The target was a cupin superfamily barrel domain protein from Negativicutes.

Target sequence: MSVFPEIIRHIPQRDYGIEGLTVRVDHTSTGTVYFVSAEKEVHFPEHAHAEQWTIVVSGKCLLTMDGATRTYQQGDTYVIPGNKKHQITLCAGYAEVDYVDDPCDGEA

Starting antibody Fv, with each chain numbered sequentially: VH: EVQLVQSGAEVKKPGSSVKVSCKASGYTSKYYFMHWVRQAPGQGLEWIGEINPVDGEAKYNQKFKDRATLTVDKSTSTAYMELSSLRSEDTAVYYCARDKSYNWLSVITVWGQGTLVTVSS VL: DIQMTQSPSSVSASVGDRVTITCKASQSISGWLAWYQQKPGKSPKLLIYKFLGLASGVPSRFSDSGSGTDFTLTISSLQPEDFATYFCQQDYNSTYTFGGGTKVEIK

A model of the two together, with the target as the first chain:
């Protein structure tokens, strides 16, 4: 079940072809906002991008950065520095909101 | 558009070293890594390693860790790959390639023209 | 490391044929896979990244499918300019591995 209200659920999805993953993307003049939910566990590859701030809305995730893995859960926030390699695994039932300091993040 | 221009072909003797350059030009995002990939004649592609051009931190394919050195010169926007203790099986075309960051992933999008390195007696 | 097994190693086809190339990962890579085209004497060129679709300037006759460990690149109607070698590349972990390549030859 989506934890996001109707005004968020109208934002167009970006389809990643991953079952149970829903990603909605809103590009603003200053950065890119992501609304993410995962019904099942999702393992993303190691990557880097502009600085990211995240708040966990529900469930938990495992963030690996600098060789250390930390668990973040509902109500937690974290920052990923710009151009810093990291890997994230979303546990089943997860949701988050991200702000990335690049208005064109994720554009081809 | 981003363009990667590599140094010219080289002929080397076994046991020597080679240093290939890769100069970047055009508009570039600051959120990228430079990759090095080689291709032996008639063979597939083999990843050597990557370097963060901002801080110079490199990661290597374990196969090359003891022989390869990746560096960058920020003042000239040039990346370098040095491979030491050359053997005949190191004969290959060496490519630099840059990735582009997309939220949870990076994908290689731009390749240099390649540098043929021939190792023979 | 994740091994990428590509098949066939070569295929001969006529202009207008449908060509299918497969790539199999030694473990699930959850769809984190790219396809590249390399023409003789040239560097590789990105065709498709599964989650981003076709790269800029790539014709719609190229498509991909698959998930988990099994992936397919399809050329729906082969054109003379499609004579090339095609590679898959996994992007699931930081060790980046390529398939062995598939050479497409025009009959």
């Amino acid at each position: 079940m989506s934890v996001f209200p109707e005004i968020i659920r109208h934002i167009p999805q970006r389809d990643y072809g991953i079952e149970g993953l829903t990603v909605r993307v809103d590009h603003t003049s200053t950065g890119t906002v992501y609304f993410v939910s995962a019904e099942k566990e999702v393992h993303f590859p190691e990557h880097a991008h502009a600085e990211q701030w995240t708040i966990v809305v529900s469930g938990k995730c495992l963030l690996t950065m600098d060789g250390a893995t930390r668990t973040y859960q509902q109500g937690d926030t974290y920052v990923i520095p710009g151009n810093k390699k990291h890997q994230i695994t979303l546990c089943a039932g997860y949701a988050e909101v991200d702000y990335v300091d690049d208005p064109c993040d994720g554009e081809a | 558009e981003v363009q990667l221009v590599q140094s010219g072909a080289e002929v080397k003797k076994p046991g020597s070293s080679v240093k290939v350059s890769c100069k970047a030009s055009g508009y570039t995002s600051k959120y990228y890594f430079m990759h090095w990939v080689r291709q032996a004649p008639g063979q597939g592609l083999e990843w050597i390693g990557e370097i963060n051009p901002v801080d110079g931190e490199a990661k290597y394919n374990q196969k090359f860790k003891d022989r390869a050195t990746l560096t960058v010169d920020k003042s000239t926007s040039t990346a370098y790959m040095e491979l030491s203790s050359l053997r005949s099986e190191d004969t290959a075309v060496y490519y630099c390639a840059r990735d582009k960051s997309y939220n949870w992933l990076s994908v290689i999008t731009v390749w240099g023209q390649g540098t043929l390195v021939t190792v023979s007696s | 490391d994740i091994q990428m097994t590509q098949s066939p190693s070569s295929v001969s086809a006529s202009v207008g044929d449908r060509v299918t190339i497969t790539c199999k990962a030694s473990q699930s890579i959850s769809g984190w896979l790219a396809w590249y085209q390399q023409k003789p004497g040239k560097s590789p060129k990105l065709l498709i990244y599964k989650f981003l679709g076709l790269a800029s300037g790539v014709p719609s006759r190229f498509s991909d499918s698959g998930s988990g460990t099994d992936f397919t690149l399809t050329i729906s109607s082969l054109q003379p300019e499609d004579f090339a070698t095609y590679f898959c590349q996994q992007d699931y972990n930081s060790t980046y591995t390529f398939g062995g390549g598939t050479k497409v030859e025009i009959k």

Every structure and every effect on binding described here came from computation, and none was measured in an experiment.

## Variant 1: H:F33R

We begin with H:F33R, which left predicted binding unchanged. (H: and L: mark the antibody's heavy and light chains, and target residues carry no prefix.) In CDR-H1, the phenylalanine had rested against K85. Arginine kept that contact and added a hydrogen bond to the N83 backbone, but it also brought a positive charge near K85, so gain and cost may have cancelled. The starting design remained the baseline, our running best.

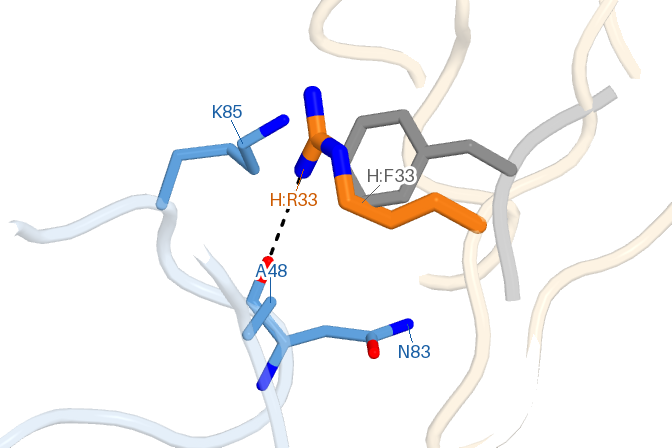
H:F33R is shown with the old side chain in gray, the new one in orange, and target residues A48, N83 and K85 in blue. Here and below, any dashes link polar atoms that lie close in one sampled model; the text follows the consensus of the predictions, so the two can differ.

## Variant 2: H:L105F

With H:L105F, in CDR-H3, predicted binding improved. Leucine had only grazed P45 and H47, whereas phenylalanine packed against Y16 and P45, both in target loops. Tyrosine and proline offer good surfaces for an aromatic ring, which probably explains the gain. This variant became the baseline.

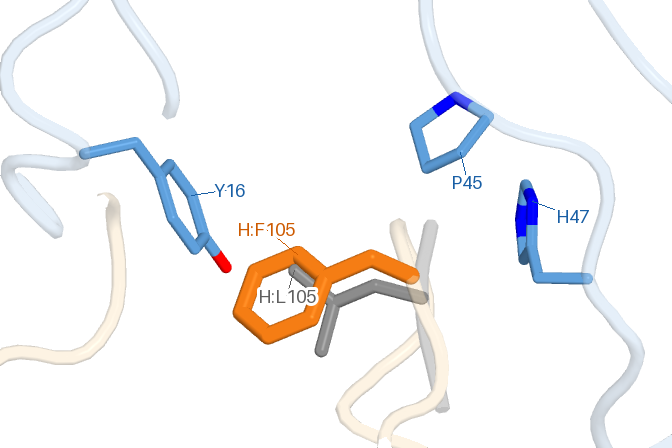
H:L105F is shown with target residues Y16, P45 and H47.

## Variant 3: H:W104F

Next door, H:W104F was predicted to bind more tightly, and the edit was carried forward. Both rings contacted Y16, V36 and F44, and the backbone hydrogen bond to H47 survived, but phenylalanine exchanged Y34 for V23. The smaller ring may have fitted this largely hydrophobic surface more comfortably. Elsewhere, H:Y31 reached G82, and L:S94 gained hydrogen bonds to E46 and K85.

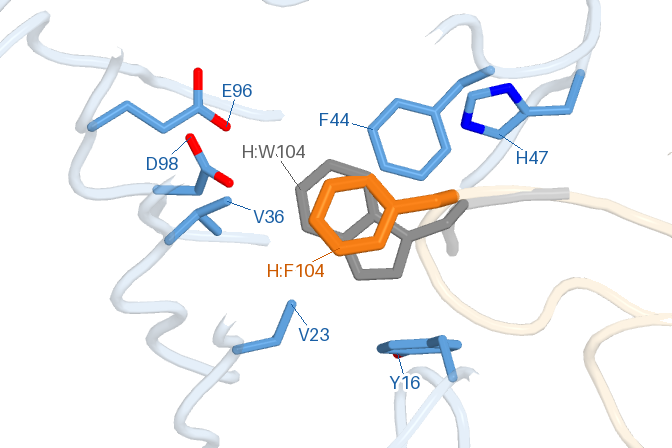
H:W104F appears among target residues including Y16, V23, V36, F44 and H47.

## Variant 4: H:Y102T and L:S94F

Together, H:Y102T and L:S94F sharply reduced predicted binding, and neither was kept. In CDR-L3, serine had hydrogen-bonded to E46 and K85. Phenylalanine lay against E46, T64 and Q87 without those bonds, plausibly a poor trade beside charged residues. Meanwhile, the light contacts of H:Y102 around Y16 and the target's C-terminal end gave way to equally light ones, including H47 to H49. Either edit could have been responsible.

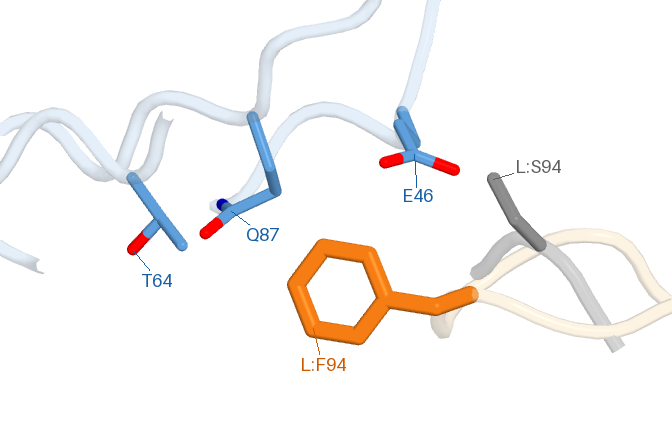
L:S94F is shown with target residues E46, T64 and Q87, with the old binder laid onto the new pose.

## Variant 5: H:K100Y and L:S30Q

Predicted affinity was lower with H:K100Y and L:S30Q, so the baseline stood. Where lysine had leaned on A108, tyrosine hydrogen-bonded to the backbones of G106 and A108, and glutamine met H43 more fully than serine had. Those look like gains, but L:Y92 lost its packing against F44 and P45 and its backbone bond to E46, which may have outweighed them.

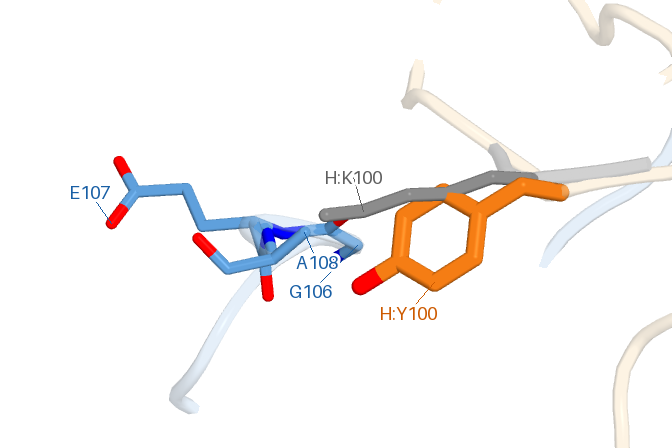
H:K100Y is shown beside target residues G106, E107 and A108.

## Variant 6: H:N103G and L:F51K

Pairing H:N103G with L:F51K made no appreciable difference to predicted binding, and the pair was set aside. Glycine gave up asparagine's packing against Y34 and its backbone bond to H47. In CDR-L2, lysine kept the contact with I18 but not G17. New hydrogen bonds from H:S101 to D105 and from the H:Y102 backbone to Y16 may have compensated.

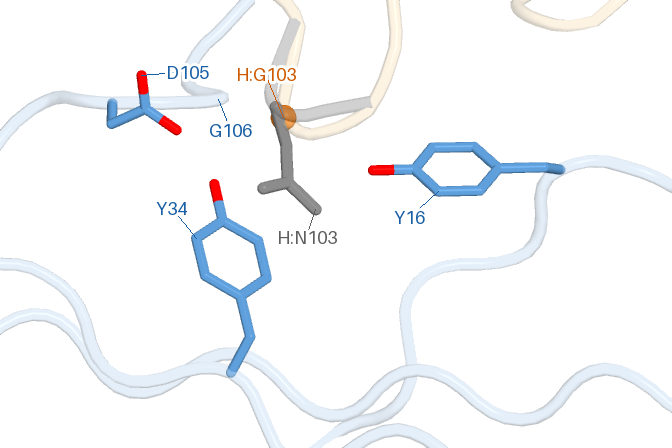
H:N103G appears with target residues Y16, Y34, D105 and G106.

## Variant 7: H:F104T

The single edit H:F104T was predicted to destabilize the complex. Threonine still touched Y16 and F44, kept the backbone bond to H47, and even added a hydrogen bond to Y16. However, it no longer reached V23 or V36 on the target's strands. That suggests nonpolar reach mattered more here than an extra polar contact, and phenylalanine stayed.

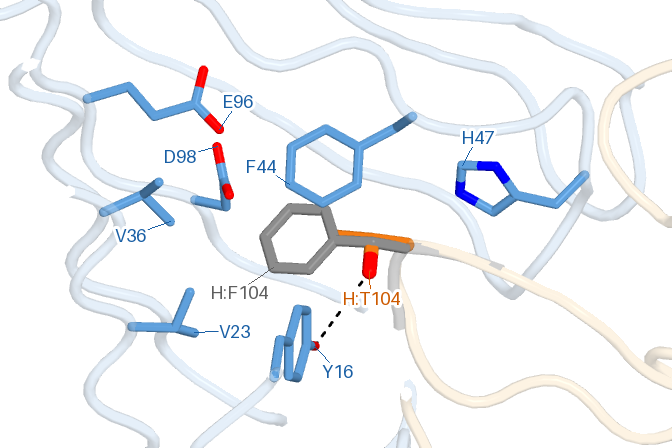
H:F104T is shown among target residues including Y16, V23, V36 and F44.

## Variant 8: H:N103E and L:N93I

Combining H:N103E and L:N93I gave higher predicted affinity, and both entered the baseline. Glutamate retained the Y34 packing, and its backbone now bonded to H49 as well as H47. That may have helped, although its charge sat close to the acidic E96 and D98. On the light chain, isoleucine merely brushed E46, as asparagine had. This comparison alone could not divide the credit.

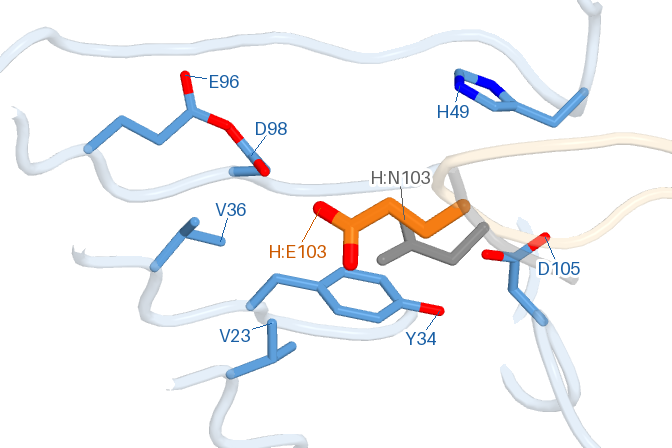
H:N103E is shown with target residues including Y34, H49, E96 and D98.

## Variant 9: L:W32Y and L:I93N

Predicted binding was essentially unchanged by L:W32Y with the reversion L:I93N, so the baseline held. In CDR-L1, tryptophan had covered I18, F44 and P45 and hydrogen-bonded to the H43 backbone, while tyrosine retained only P45. The restored asparagine packed against P45 and bonded to the E46 backbone. Together with new CDR-H1 contacts to D101 and D102, that may have balanced the loss.

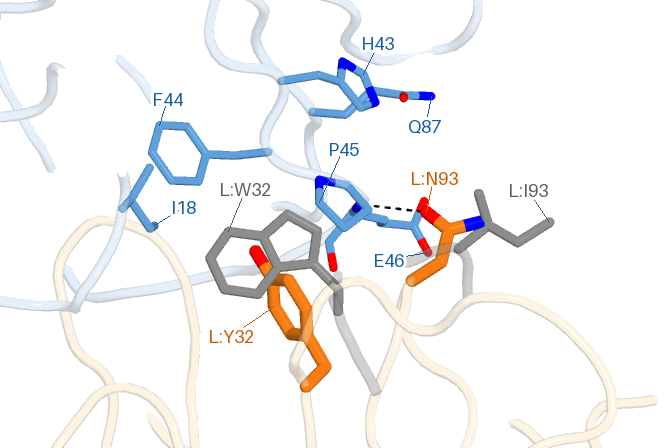
L:W32Y and L:I93N appear with target residues including I18, H43, F44, P45 and E46.

## Variant 10: H:Y31F

Removing one hydroxyl group, through H:Y31F, reduced predicted binding. Tyrosine had spanned two target loops, touching H49 and A50 on one and G82 and N83 on the other. Phenylalanine held only the first pair. The hydroxyl apparently helped the residue bridge both loops, and tyrosine was retained.

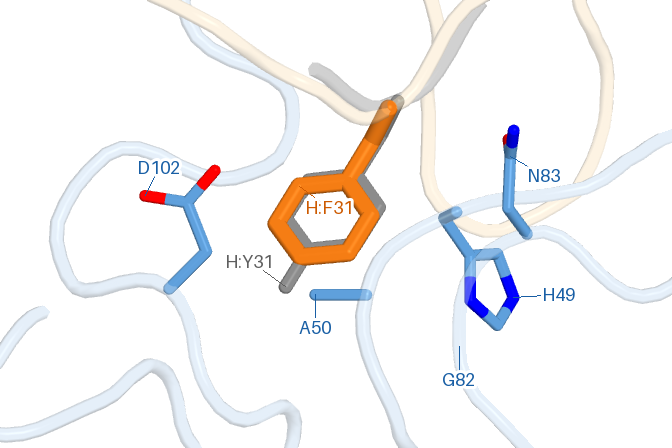
H:Y31F is shown with target residues H49, A50, G82, N83 and D102.

## Variant 11: H:E103L and L:I93N

H:E103L with L:I93N was predicted to stabilize the complex, and this became the baseline. Leucine preserved the Y34 packing and the backbone bonds to H47 and H49 while removing the negative charge near E96 and D98, a likely benefit. Nearby, H:S101 gained hydrogen bonds to the D105 backbone. The light-chain residue only skimmed E46 before and after.

Notice that L:N93 was now restored. The net change across variants 8 and 11 was therefore just H:N103L, which tells us the predictions preferred leucine to the original asparagine.

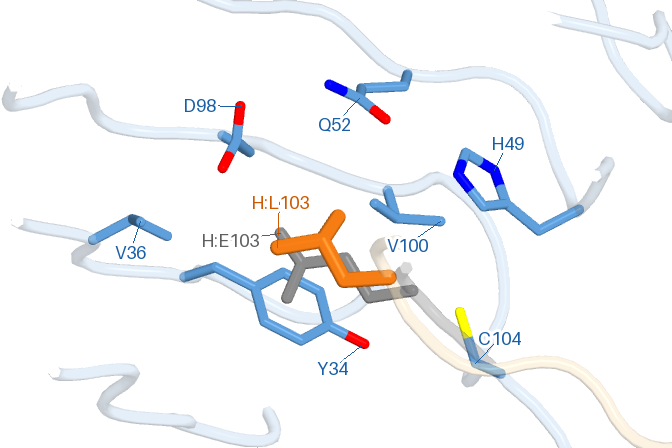
H:E103L appears among target residues including Y34, V36, H49, D98 and V100.

## Variant 12: H:Y31W and H:R98D

The variant carrying H:Y31W and H:R98D was predicted to bind more weakly and was dropped. Tyrosine had contacted H49, A50, G82, N83 and D102, yet the bulkier tryptophan scarcely reached N83. In CDR-H3, arginine had formed a salt bridge with D105, whereas aspartate found no lasting partner on the target. Either loss could account for the result.

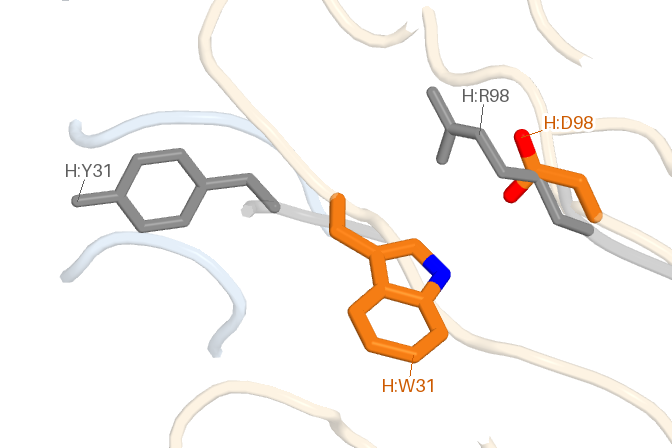
H:Y31W and H:R98D are shown with the old binder laid onto the new pose and no target residue close enough to be drawn.

## Variant 13: H:F105H and L:S94R

With H:F105H and L:S94R, predicted affinity was much lower, and neither edit went forward. Histidine kept phenylalanine's contact with Y16 but lost P45. Arginine still engaged E46, but replaced serine's hydrogen bond to K85 with a nearby like charge. The salt bridge from H:R98 to D105 also disappeared, so repulsion and lost contacts may both have contributed.

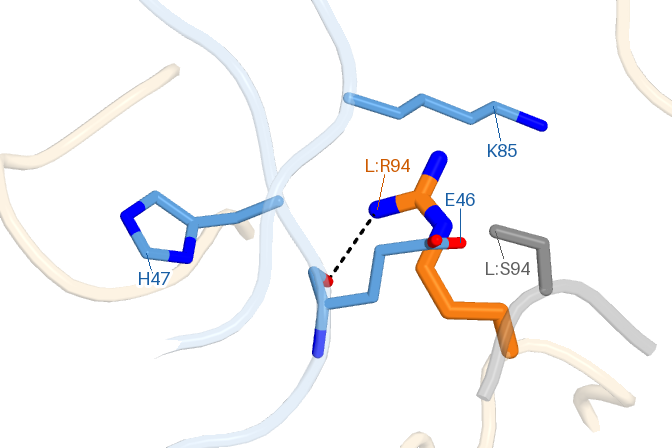
L:S94R is shown beside target residues E46, H47 and K85.

## Variant 14: H:Y102V

On its own, H:Y102V greatly reduced predicted binding, so tyrosine stayed. Its ring had lain against G106 and E107 in the target's short C-terminal helix, while valine made only glancing contacts with R14, Y16, H47 and H49. H:R98, H:K100 and H:S101 all lost interactions with D105 too. We can infer that tyrosine helped hold this stretch of CDR-H3 against the helix, which would also fit variant 4.

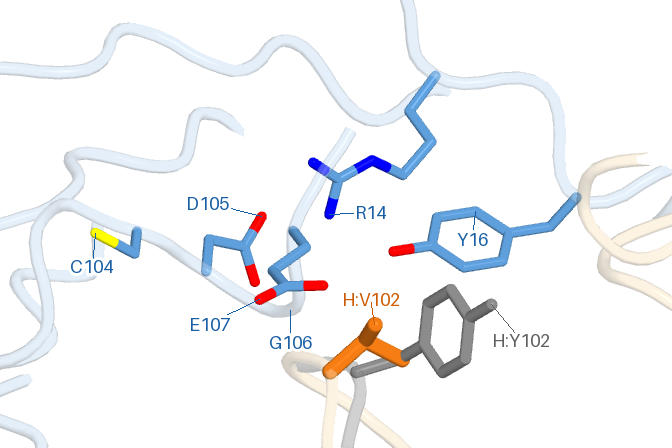
H:Y102V appears with target residues R14, Y16 and C104 through E107.

## Variant 15: H:R98Y and H:S101N

H:R98Y and H:S101N together were predicted to destabilize the complex severely, and both were discarded. Tyrosine gave up arginine's salt bridge to D105 for a faint touch on A108. Serine had hydrogen-bonded to the backbones of D105 and G106, but asparagine bonded to that of A48 instead. Each position thus lost its hold on the helix, a plausible cause of the decline.

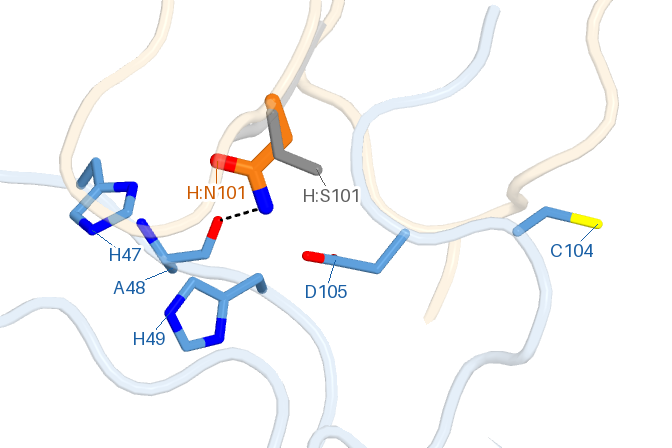
H:S101N is shown with target residues H47, A48, H49, C104 and D105.

## Variant 16: H:Y32V

Back in CDR-H1, H:Y32V lowered predicted affinity and was not adopted. Tyrosine's backbone had hydrogen-bonded to N83, which valine hardly touched. Because that bond came from the backbone, the effect was probably indirect, perhaps through loop shape. Consistent with this, H:Y31 lost G82 and D102, and H:R98 lost its salt bridge.

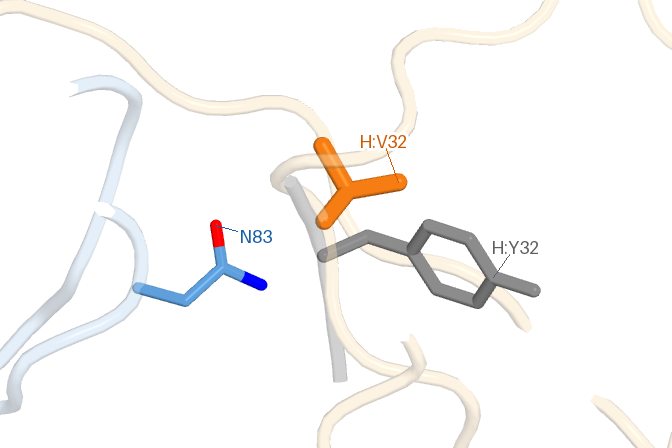
H:Y32V is shown beside target residue N83.

## Variant 17: H:L103G and L:S30E

With H:L103G and L:S30E, the antibody was predicted to bind far more weakly, leaving the baseline in place. Glycine kept the backbone bond to H47 but lost the bond to H49 and the Y34 packing. Glutamate, like serine before it, only grazed H43. The contacts point toward the missing leucine, though the edits were not separated. Glycine had been tolerated in variant 6, but there it replaced the less favored asparagine and accompanied a different edit.

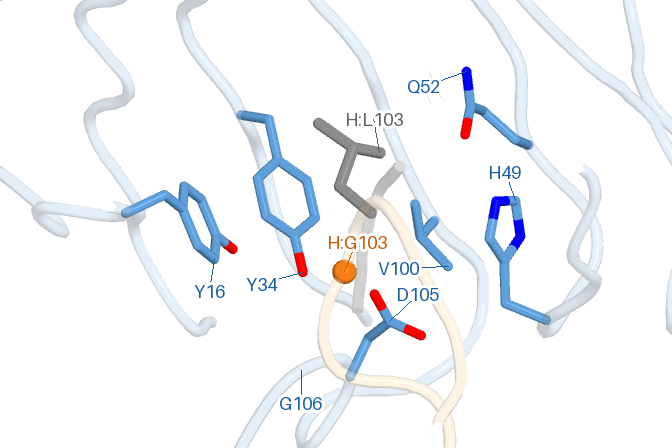
H:L103G appears among target residues including Y16, Y34, H49 and D105.

## The overall best and what the target wants

Variant 11 ranked highest, with predicted binding greatly improved over the start. Its net edits were H:N103L, H:W104F and H:L105F.

Final sequence: VH: EVQLVQSGAEVKKPGSSVKVSCKASGYTSKYYFMHWVRQAPGQGLEWIGEINPVDGEAKYNQKFKDRATLTVDKSTSTAYMELSSLRSEDTAVYYCARDKSYLFFSVITVWGQGTLVTVSS VL: DIQMTQSPSSVSASVGDRVTITCKASQSISGWLAWYQQKPGKSPKLLIYKFLGLASGVPSRFSDSGSGTDFTLTISSLQPEDFATYFCQQDYNSTYTFGGGTKVEIK

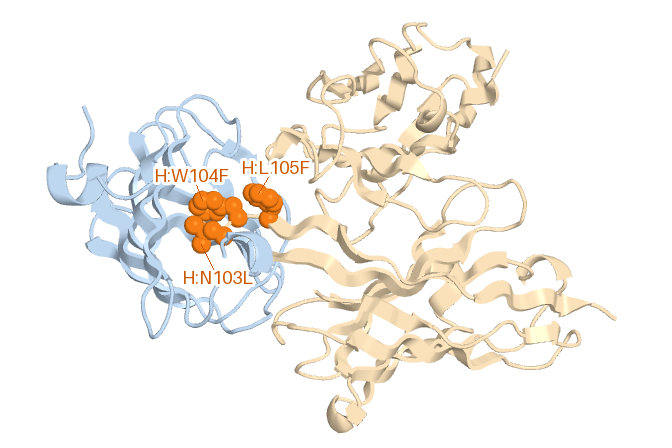
The whole final complex is shown with the target in pale blue, the binder in pale orange, and side chains that differ from the start as orange spheres.

So what should we take away? The predictions favored a hydrophobic run in CDR-H3: H:L103 against Y34, H:F104 against V36, F44 and I88, and H:F105 against Y16 and P45, with backbone bonds to H47 and H49. Fit appeared to matter more than bulk, since H:F104 outranked both tryptophan and threonine.

Around that core, they favored a grip on the C-terminal helix through positively charged H:R98, small polar H:S101 and aromatic H:Y102. They also favored tyrosines at H:Y31 and H:Y32 near the N83 loop, and a small hydrogen-bonding residue, L:S94, beside E46 and K85. The evidence for H:R98, H:S101 and L:S94 came only from paired edits, so it is less certain.

For predicted binding, the things to avoid were shrinking H:Y102 or the hydrophobic core, removing the H:Y31 hydroxyl, and giving up contacts with D105. Neither variant that placed an arginine beside K85 brought a predicted gain.